The target is a DUF6894 domain-containing protein, possibly just one domain of it.

Target sequence: MPRYHFHFREGGRTTKDLEGTELADEEEAVREAMFAAKEMIAHALLRGEPVPRGAEFDVTDSEGRHLYSFQFSFAADYSIAVL

Starting nanobody, numbered sequentially along the chain: QVQLQESGGGLVQPGGSLRLSCAASGLTLPPLIMGWFRQAPGKEREFVAMIITIGGSTDYADSVKGRFTISRDNGKNTVYLQMDSLKPEDTAVYYCAATRDLTPDYYEPEEYDSWGQGTQVTVSS

Folding the sequences together gives this model.
Amino acid sequence: MPRYHFHFREGGRTTKDLEGTELADEEEAVREAMFAAKEMIAHALLRGEPVPRGAEFDVTDSEGRHLYSFQFSFAADYSIAVL
Amino acid sequence: QVQLQESGGGLVQPGGSLRLSCAASGLTLPPLIMGWFRQAPGKEREFVAMIITIGGSTDYADSVKGRFTISRDNGKNTVYLQMDSLKPEDTAVYYCAATRDLTPDYYEPEEYDSWGQGTQVTVSS
């Protein structure tokens, strides 16, 4: 089963996802990234903390190849809309 | 190699309809956003419509809202642009585009890494 890594980038700093997650395919990796971003946004809102709008996920495969980018500003704007 | 191929362009009278298709082939990774842009002679390429491949959310340029509809087929490798109530101002070459970046800047051509060759739409009496 393929393994995907969801690296978090904000303000030029990257927090590497060294463990990664085994998922069936790239579509599932996209859904996981969207869910994780929405979770972080919801957490920030519930705690009265700034939403990390300037952040993004960089999704890679196990060889470090870039697959997808997810900008939190887009996920934040979609927090009300149905996906 | 990644290819996007548009079809369905042509000549139509004002008030008429056309349906554009964009077929994707050679894709190693599915895109996250697919969209349509258009370019009239002497003008910059401008955003028309987009669809997010996961979940199907859409957006449109204000100039086409209520007249154009973007959609996908069940196979998820083809998108369509249904163009109704066409006006002479809609005359342009229409381009299909795709990106793997889920970005709020989807109205910018620079955010797209795959482009079709374009199909001509002419609205004239």
């Amino acid at each position: 089963m393929p393994r995907y890594h969801f690296h978090f980038r904000e303000g030029g700093r990257t927090t590497k996802d060294l463990e990664g997650t085994e998922l069936a395919d790239e579509e599932e990796a996209v859904r996981e990234a969207m869910f994780a971003a929405k979770e972080m946004i919801a957490h920030a809102l519930l705690r009265g903390e700034p939403v990390p709008r300037g952040a993004e996920f960089d999704v890679t495969d196990s060889e470090g190849r870039h697959l997808y980018s997810f900008q939190f500003s887009f996920a934040a704007d979609y927090s009300i809309a149905v996906l | 190699q990644v290819q996007l191929q548009e079809s369905g362009g042509g000549l139509v009278q004002p008030g008429g309809s056309l349906r554009l298709s964009c077929a994707a082939s050679g894709l190693t990774l599915p895109p996250l956003i697919m969209g349509w842009f258009r370019q009239a002679p002497g003008k910059e390429r401008e955003f028309v419509a987009m669809i997010i491949t996961i979940g199907g959310s859409t957006d449109y340029a204000d100039s086409v809202k209520g007249r154009f509809t973007i959609s996908r087929d069940n196979g998820k490798n083809t998108v369509y642009l249904q163009m109704d109530s066409l006006k002479p101002e809609d005359t342009a070459v229409y381009y299909c585009a795709a990106t793997r970046d889920l970005t709020p800047d989807y109205y910018e051509p620079e955010e797209y890494d795959s482009w079709g060759q374009g199909t001509q739409v002419t609205v004239s009496s």

Every structure and binding effect we discuss is a computed prediction, and nothing has been measured.

## Candidate 1: L29I and Y106P

With L29I in the binder's CDR1 and Y106P in its CDR3, the binder is predicted to end up binding worse than the starting design, our first reference. Neither design settles into a reliable pose, so we cannot trace the result to a contact or to either mutation.

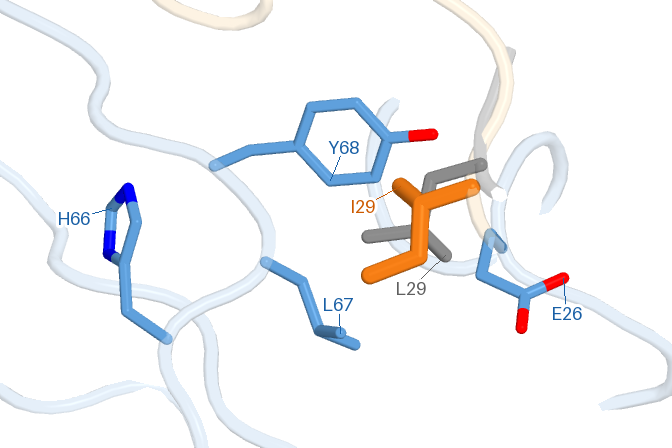
L29I near target E26, H66, L67 and Y68, with the old side chain in gray, the new one in orange and target residues in blue. The close-ups each come from a single predicted structure, whose polar contacts are dashed; the text counts only contacts that most of the models share.

## Candidate 2: L32F

L32F, in CDR1, likely makes the binder looser than the reference. Phenylalanine is bulkier and stiffer than leucine, but with both poses uncertain, we cannot say whether that matters.

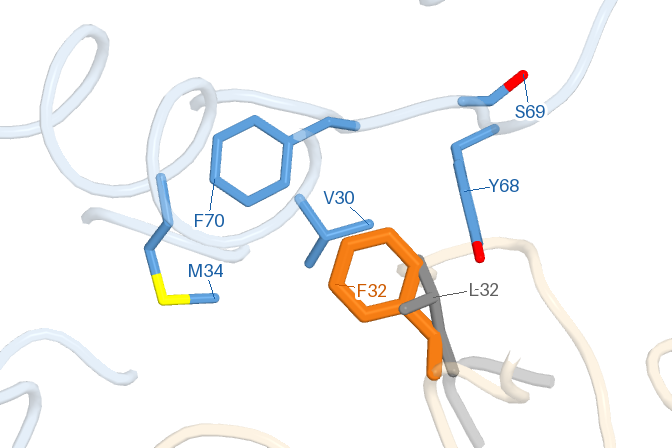
L32F near target V30, M34, Y68, S69 and F70.

## Candidate 3: P104G

Set against the reference, P104G in CDR3 is predicted to bind far better. We now have a credible pose, although the glycine has no lasting contact with the target. Proline restricts the backbone and lacks an amide hydrogen, so replacing it plausibly lets the loop adopt a shape that fits. This becomes the reference.

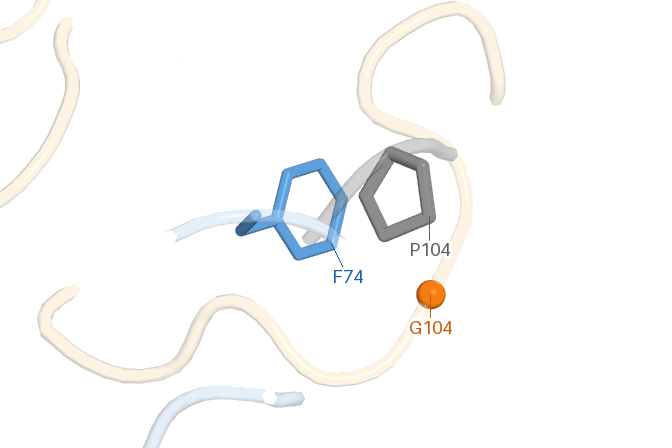
P104G near target F74, with the old binder overlaid on the new pose.

## Candidate 4: G55D and E111R

Assuming the binder acquires G55D in CDR2 and E111R in CDR3, we expect a more stable complex. Position 55 only grazes target Y78 before and after, and position 111 has no consistent contact in either form. Nearby, the backbone of binder I54 gains a hydrogen bond to R31 on a target helix. That may help, but we cannot divide the credit between the mutations. Both enter the reference.

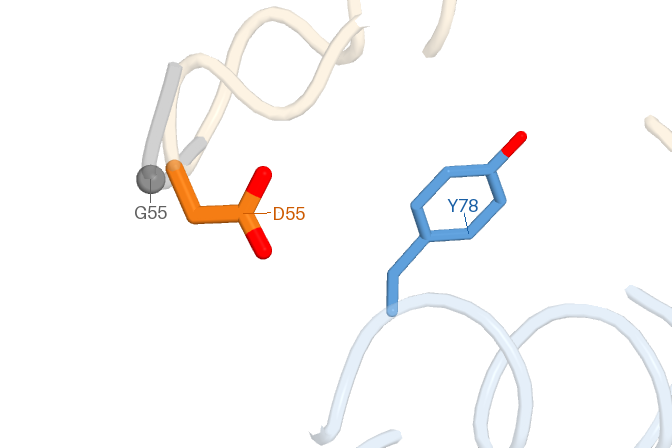
G55D beside target Y78.

## Candidate 5: T103V

As for T103V in CDR3, the binder ends up with far worse predicted binding. The threonine rests against target E56, S69, F70 and Q71, and valine keeps all but Q71. Binder D55 and D101 gain some packing, but L32 leaves target M34, and binder R100 loses hydrogen bonds to the backbone of target H66 and S69. Valine has nearly threonine's shape, which suggests that the hydroxyl matters beside this partly polar strand.

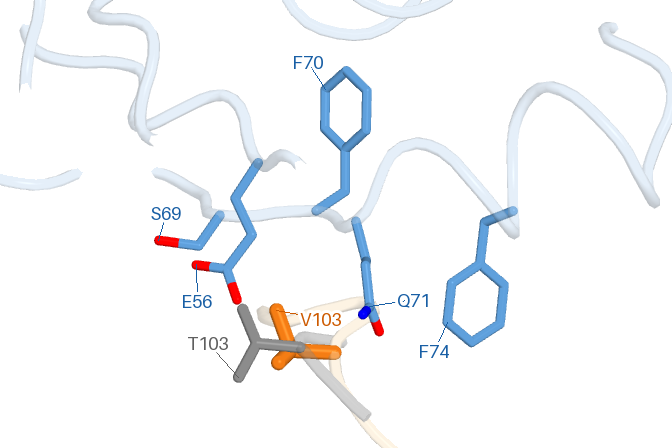
T103V among target E56, S69, F70, Q71 and F74.

## Candidate 6: L32V

Relative to the reference, L32V likely gives a looser binder. Leucine lies between M34 on a target helix and Y68 on the strand, while the shorter valine touches V30 and Y68. Binder T103 gains a hydrogen bond to target Q71 but loses contact with S69, and binder D101 loses its bonds to target H66 and the S69 backbone. A change in fit at CDR1 seems to reach CDR3.

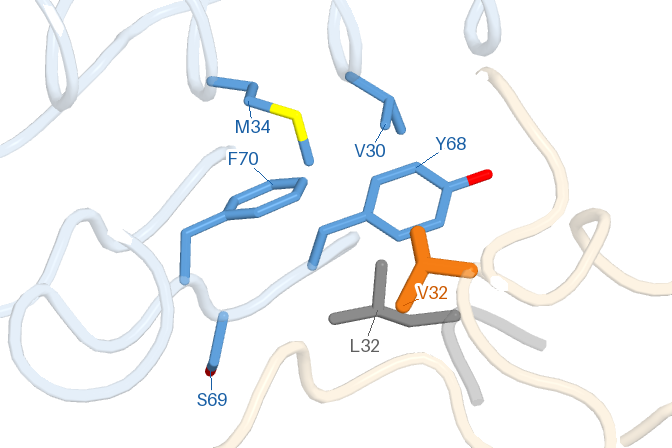
L32V among target V30, M34, Y68, S69 and F70.

## Candidate 7: L32I and Y106F

The pair L32I and Y106F is predicted to be far worse than the reference. Isoleucine keeps target Y68 but loses M34, while phenylalanine keeps target F74 and adds Y78. Binder R100 even gains a salt bridge to target E26, and binder L102 reaches Y68.

In exchange, binder L29 loses target E26, binder I54 loses its packing against R31, and the backbone of binder P30 loses a hydrogen bond to Y68. New contacts need not make up for old ones, though we cannot tell which mutation is responsible.

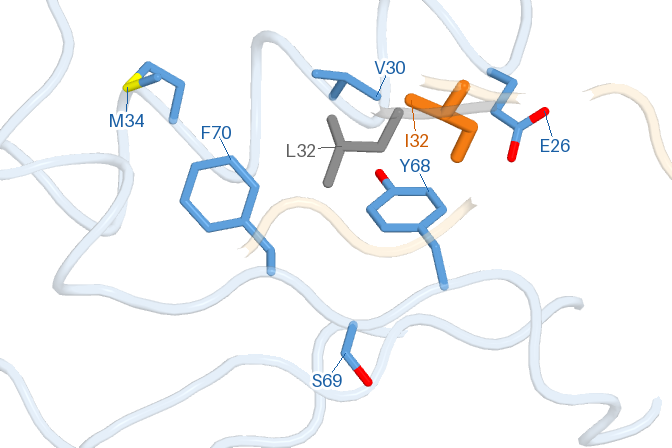
L32I among target E26, V30, M34, Y68, S69 and F70.

## Candidate 8: T103S

If the binder takes on T103S, the modelled complex becomes less stable. Serine hydrogen-bonds to target Q71 but gives up threonine's contacts with E56, S69 and F70. Binder D101 trades its bonds to target H66 and the S69 backbone for simple packing against S69, and binder L32 loses M34. Taken with the valine result, this suggests that the position needs both threonine's hydroxyl and its methyl group.

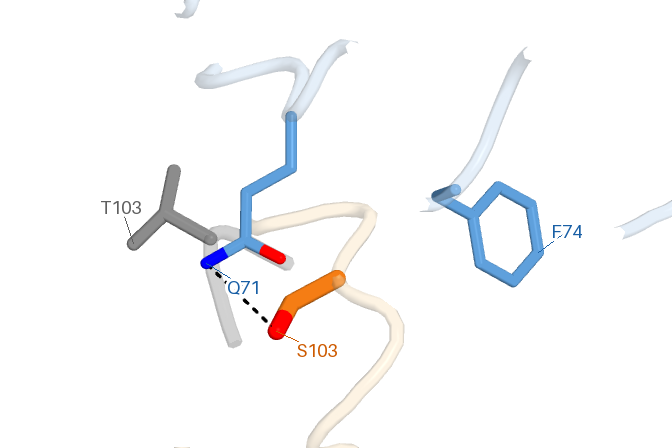
T103S near target Q71 and F74, with the old binder overlaid on the new pose.

## Candidate 9: D101H and T103S

With D101H and T103S together in CDR3, the binder ends up binding worse in the prediction. Aspartate hydrogen-bonds to target H66 and to both the side chain and backbone of S69. Histidine keeps only the S69 side-chain bond, and serine touches only Q71. Binder L32 and I54 also lose packing against target M34 and R31, respectively. T103S is unfavorable by itself, so this pair tells us little about histidine.

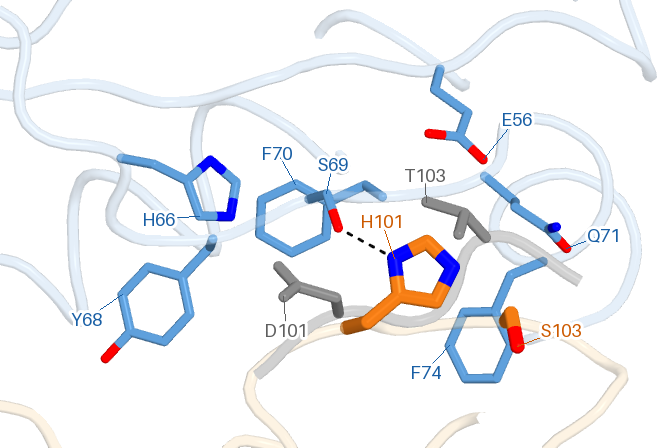
D101H and T103S among target E56, H66, Y68, S69, F70, Q71 and F74.

## Candidate 10: Y106N

Y106N likely makes the binder far looser than the reference. The tyrosine sits against F74 on a target helix, and with asparagine the pose becomes unreliable. A small polar amide is presumably a poor substitute for a broad ring beside an aromatic partner.

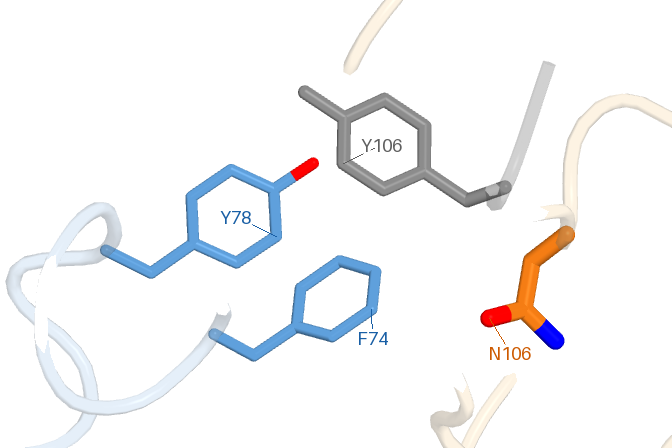
Y106N near target F74 and Y78.

## Candidate 11: L32S

Compared with the reference, L32S is computed to bind far worse. Leucine covers target M34 and Y68, whereas with serine there is no dependable pose. Serine is probably too small and polar for this hydrophobic patch.

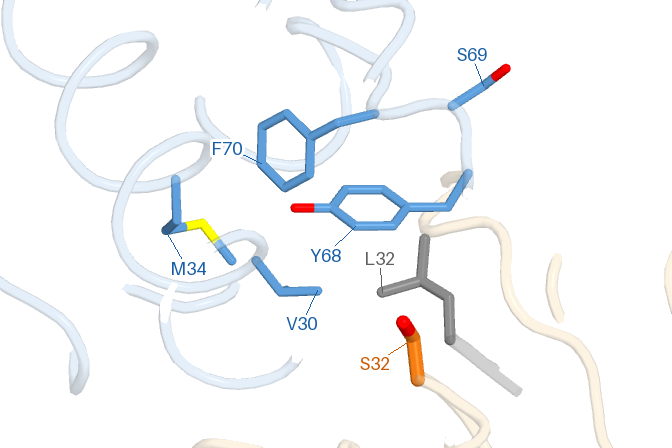
L32S near target V30, M34, Y68, S69 and F70.

## Candidate 12: I33F

Assuming the binder acquires I33F in CDR1, the complex is expected to be less stable. Isoleucine has no regular target contact, while phenylalanine reaches target F70 and F74. However, binder R100 loses its hydrogen bond to the backbone of target H66. The larger ring may nudge CDR3 out of position, costing more than the aromatic packing returns.

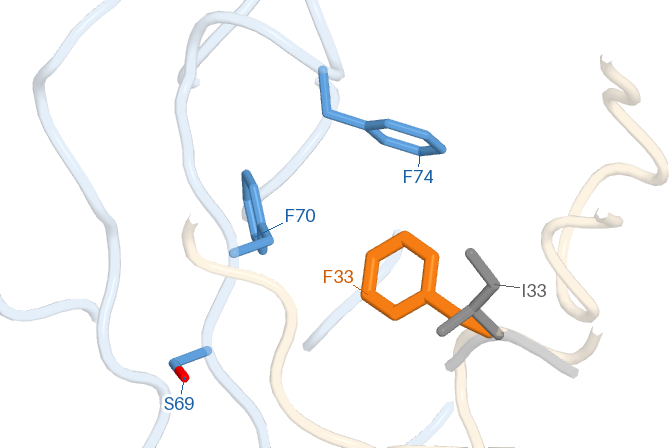
I33F beside target S69, F70 and F74.

## Candidate 13: L29N

As for L29N, the predicted binding ends up worse. Leucine leans against target E26 and L67. Asparagine keeps E26, adds Y68 and hydrogen-bonds to the L67 backbone, while binder R100 loses its own bond to that backbone. The binder appears to swap one hydrogen bond for another while giving up a hydrophobic contact.

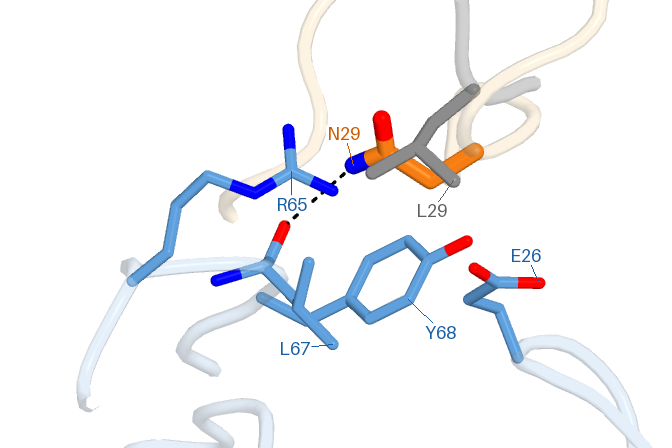
L29N among target E26, R65, L67 and Y68.

## Candidate 14: D101N

D101N likely leaves the binder far looser than the reference. Asparagine still touches target S69, but aspartate's hydrogen bonds to H66 and S69 disappear. Binder L29 gains target Y68, and binder L32 loses M34. The two side chains are almost the same size, so the likely difference is the charged carboxylate, whose oxygens can both accept hydrogen bonds.

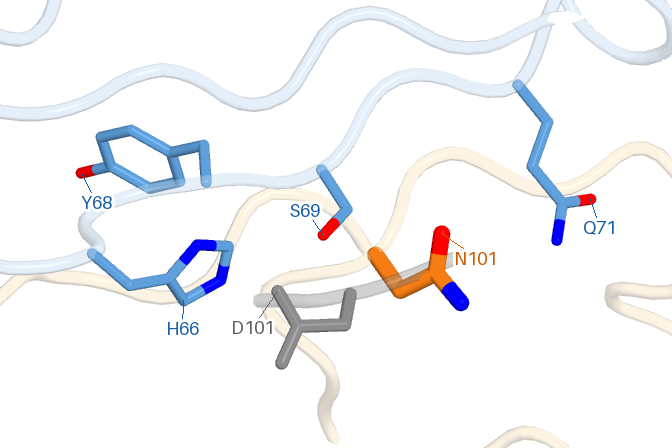
D101N near target H66, Y68, S69 and Q71.

## Candidate 15: L32M

Against the reference, L32M comes out far worse in predicted binding. Leucine's contacts with target M34 and Y68 give way to a pose too uncertain to read. Methionine is also hydrophobic, so we infer that leucine's branched shape matters as well.

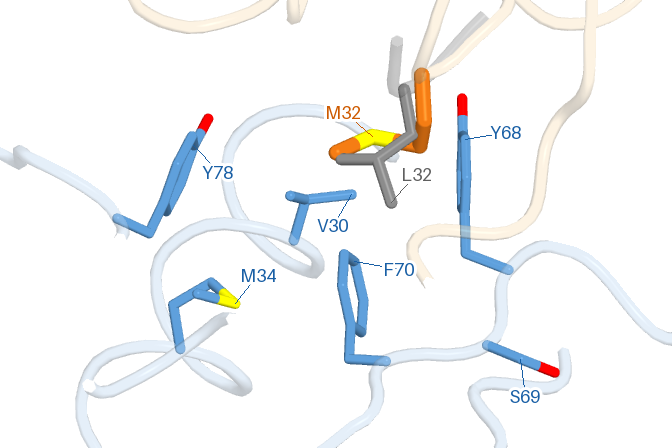
L32M near target V30, M34, Y68, S69, F70 and Y78.

## Candidate 16: S57R

Should the binder acquire S57R in CDR2, the complex is predicted to be more stable. Serine rests against target Y78, whereas arginine hydrogen-bonds to the backbone of target F74. Its long side chain, tipped with hydrogen-bond donors, plausibly reaches a carbonyl that serine cannot. We carry S57R into the reference.

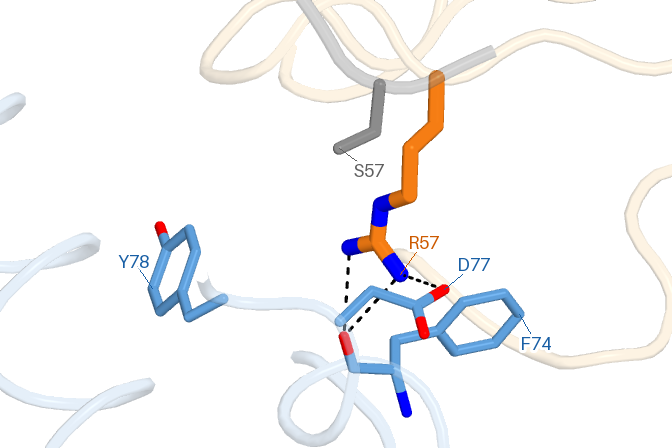
S57R near target F74, D77 and Y78.

## Candidate 17: D101H

With D101H alone on this updated reference, the binder is expected to end up binding worse. Histidine touches target S69 and bonds to its side chain, but loses aspartate's bonds to H66 and the S69 backbone. Binder I52 gains contact with target F74, while the backbone of binder I54 loses its bond to R31. Like asparagine, histidine seems unable to stand in for the carboxylate.

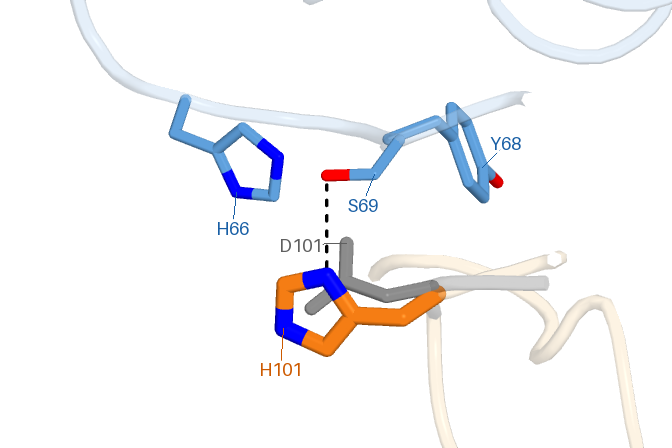
D101H beside target H66, Y68 and S69.

## Candidate 18: Y106N

Y106N, now in the presence of binder R57, likely makes the binder far looser than the reference. Asparagine only brushes target F74, where tyrosine sits firmly, and binder T103 loses contact with target Q71. This supports the idea that the ring helps seat CDR3.

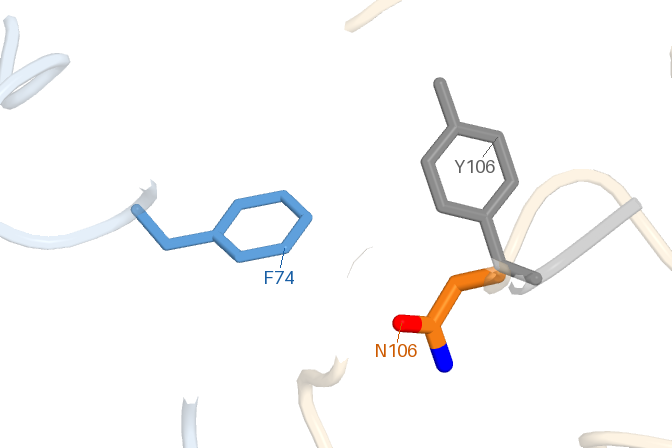
Y106N beside target F74.

## What this target wants

The best design overall is candidate 16, carrying G55D, S57R, P104G and E111R. It is predicted to bind far better than the starting design, with moderate confidence in the modelled interface.

Final sequence: QVQLQESGGGLVQPGGSLRLSCAASGLTLPPLIMGWFRQAPGKEREFVAMIITIDGRTDYADSVKGRFTISRDNGKNTVYLQMDSLKPEDTAVYYCAATRDLTGDYYEPERYDSWGQGTQVTVSS

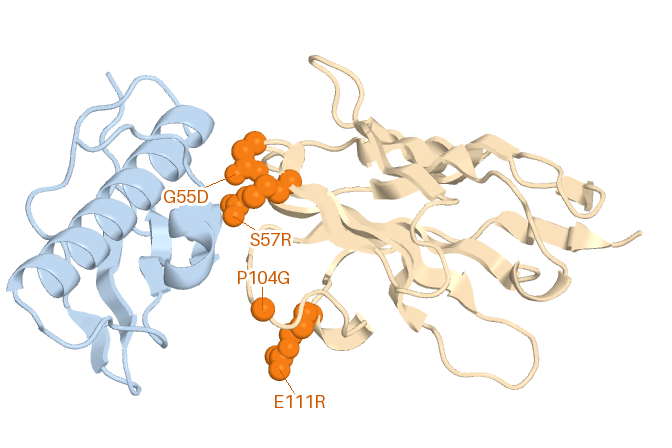
The final complex, with the target in pale blue, the binder in pale orange and side chains that differ from the start as orange spheres.

The predictions favor a CDR3 that lies along the target strand from L67 to Q71. Binder R100 and L102 pair backbone to backbone with it, and L102 also covers target F70 and F74. They favor aspartate at binder position 101 for hydrogen bonds to target H66 and S69, and threonine at 103 against Q71. Glycine suits 104, where its backbone bonds to Q71 in the final model, and tyrosine suits 106, against F74.

In CDR1, they favor leucine at 29, against target E26, L67 and Y68, and leucine at 32, which finally rests against V30 and Y68. Between them, the backbone of binder P30 bonds to Y68. In CDR2, binder I54 covers target V30 and M34 and bonds through its backbone to R31, while arginine at 57 reaches the F74 backbone. D55 and R111 are favored only as a pair.

The predictions argue against proline at binder position 104, a bulky ring at 33, asparagine at 29 or 106, and even close substitutes at 32, 101 and 103. Above all, they disfavor gaining a new contact at the expense of the hydrogen bonds that hold CDR3 to the target's strand.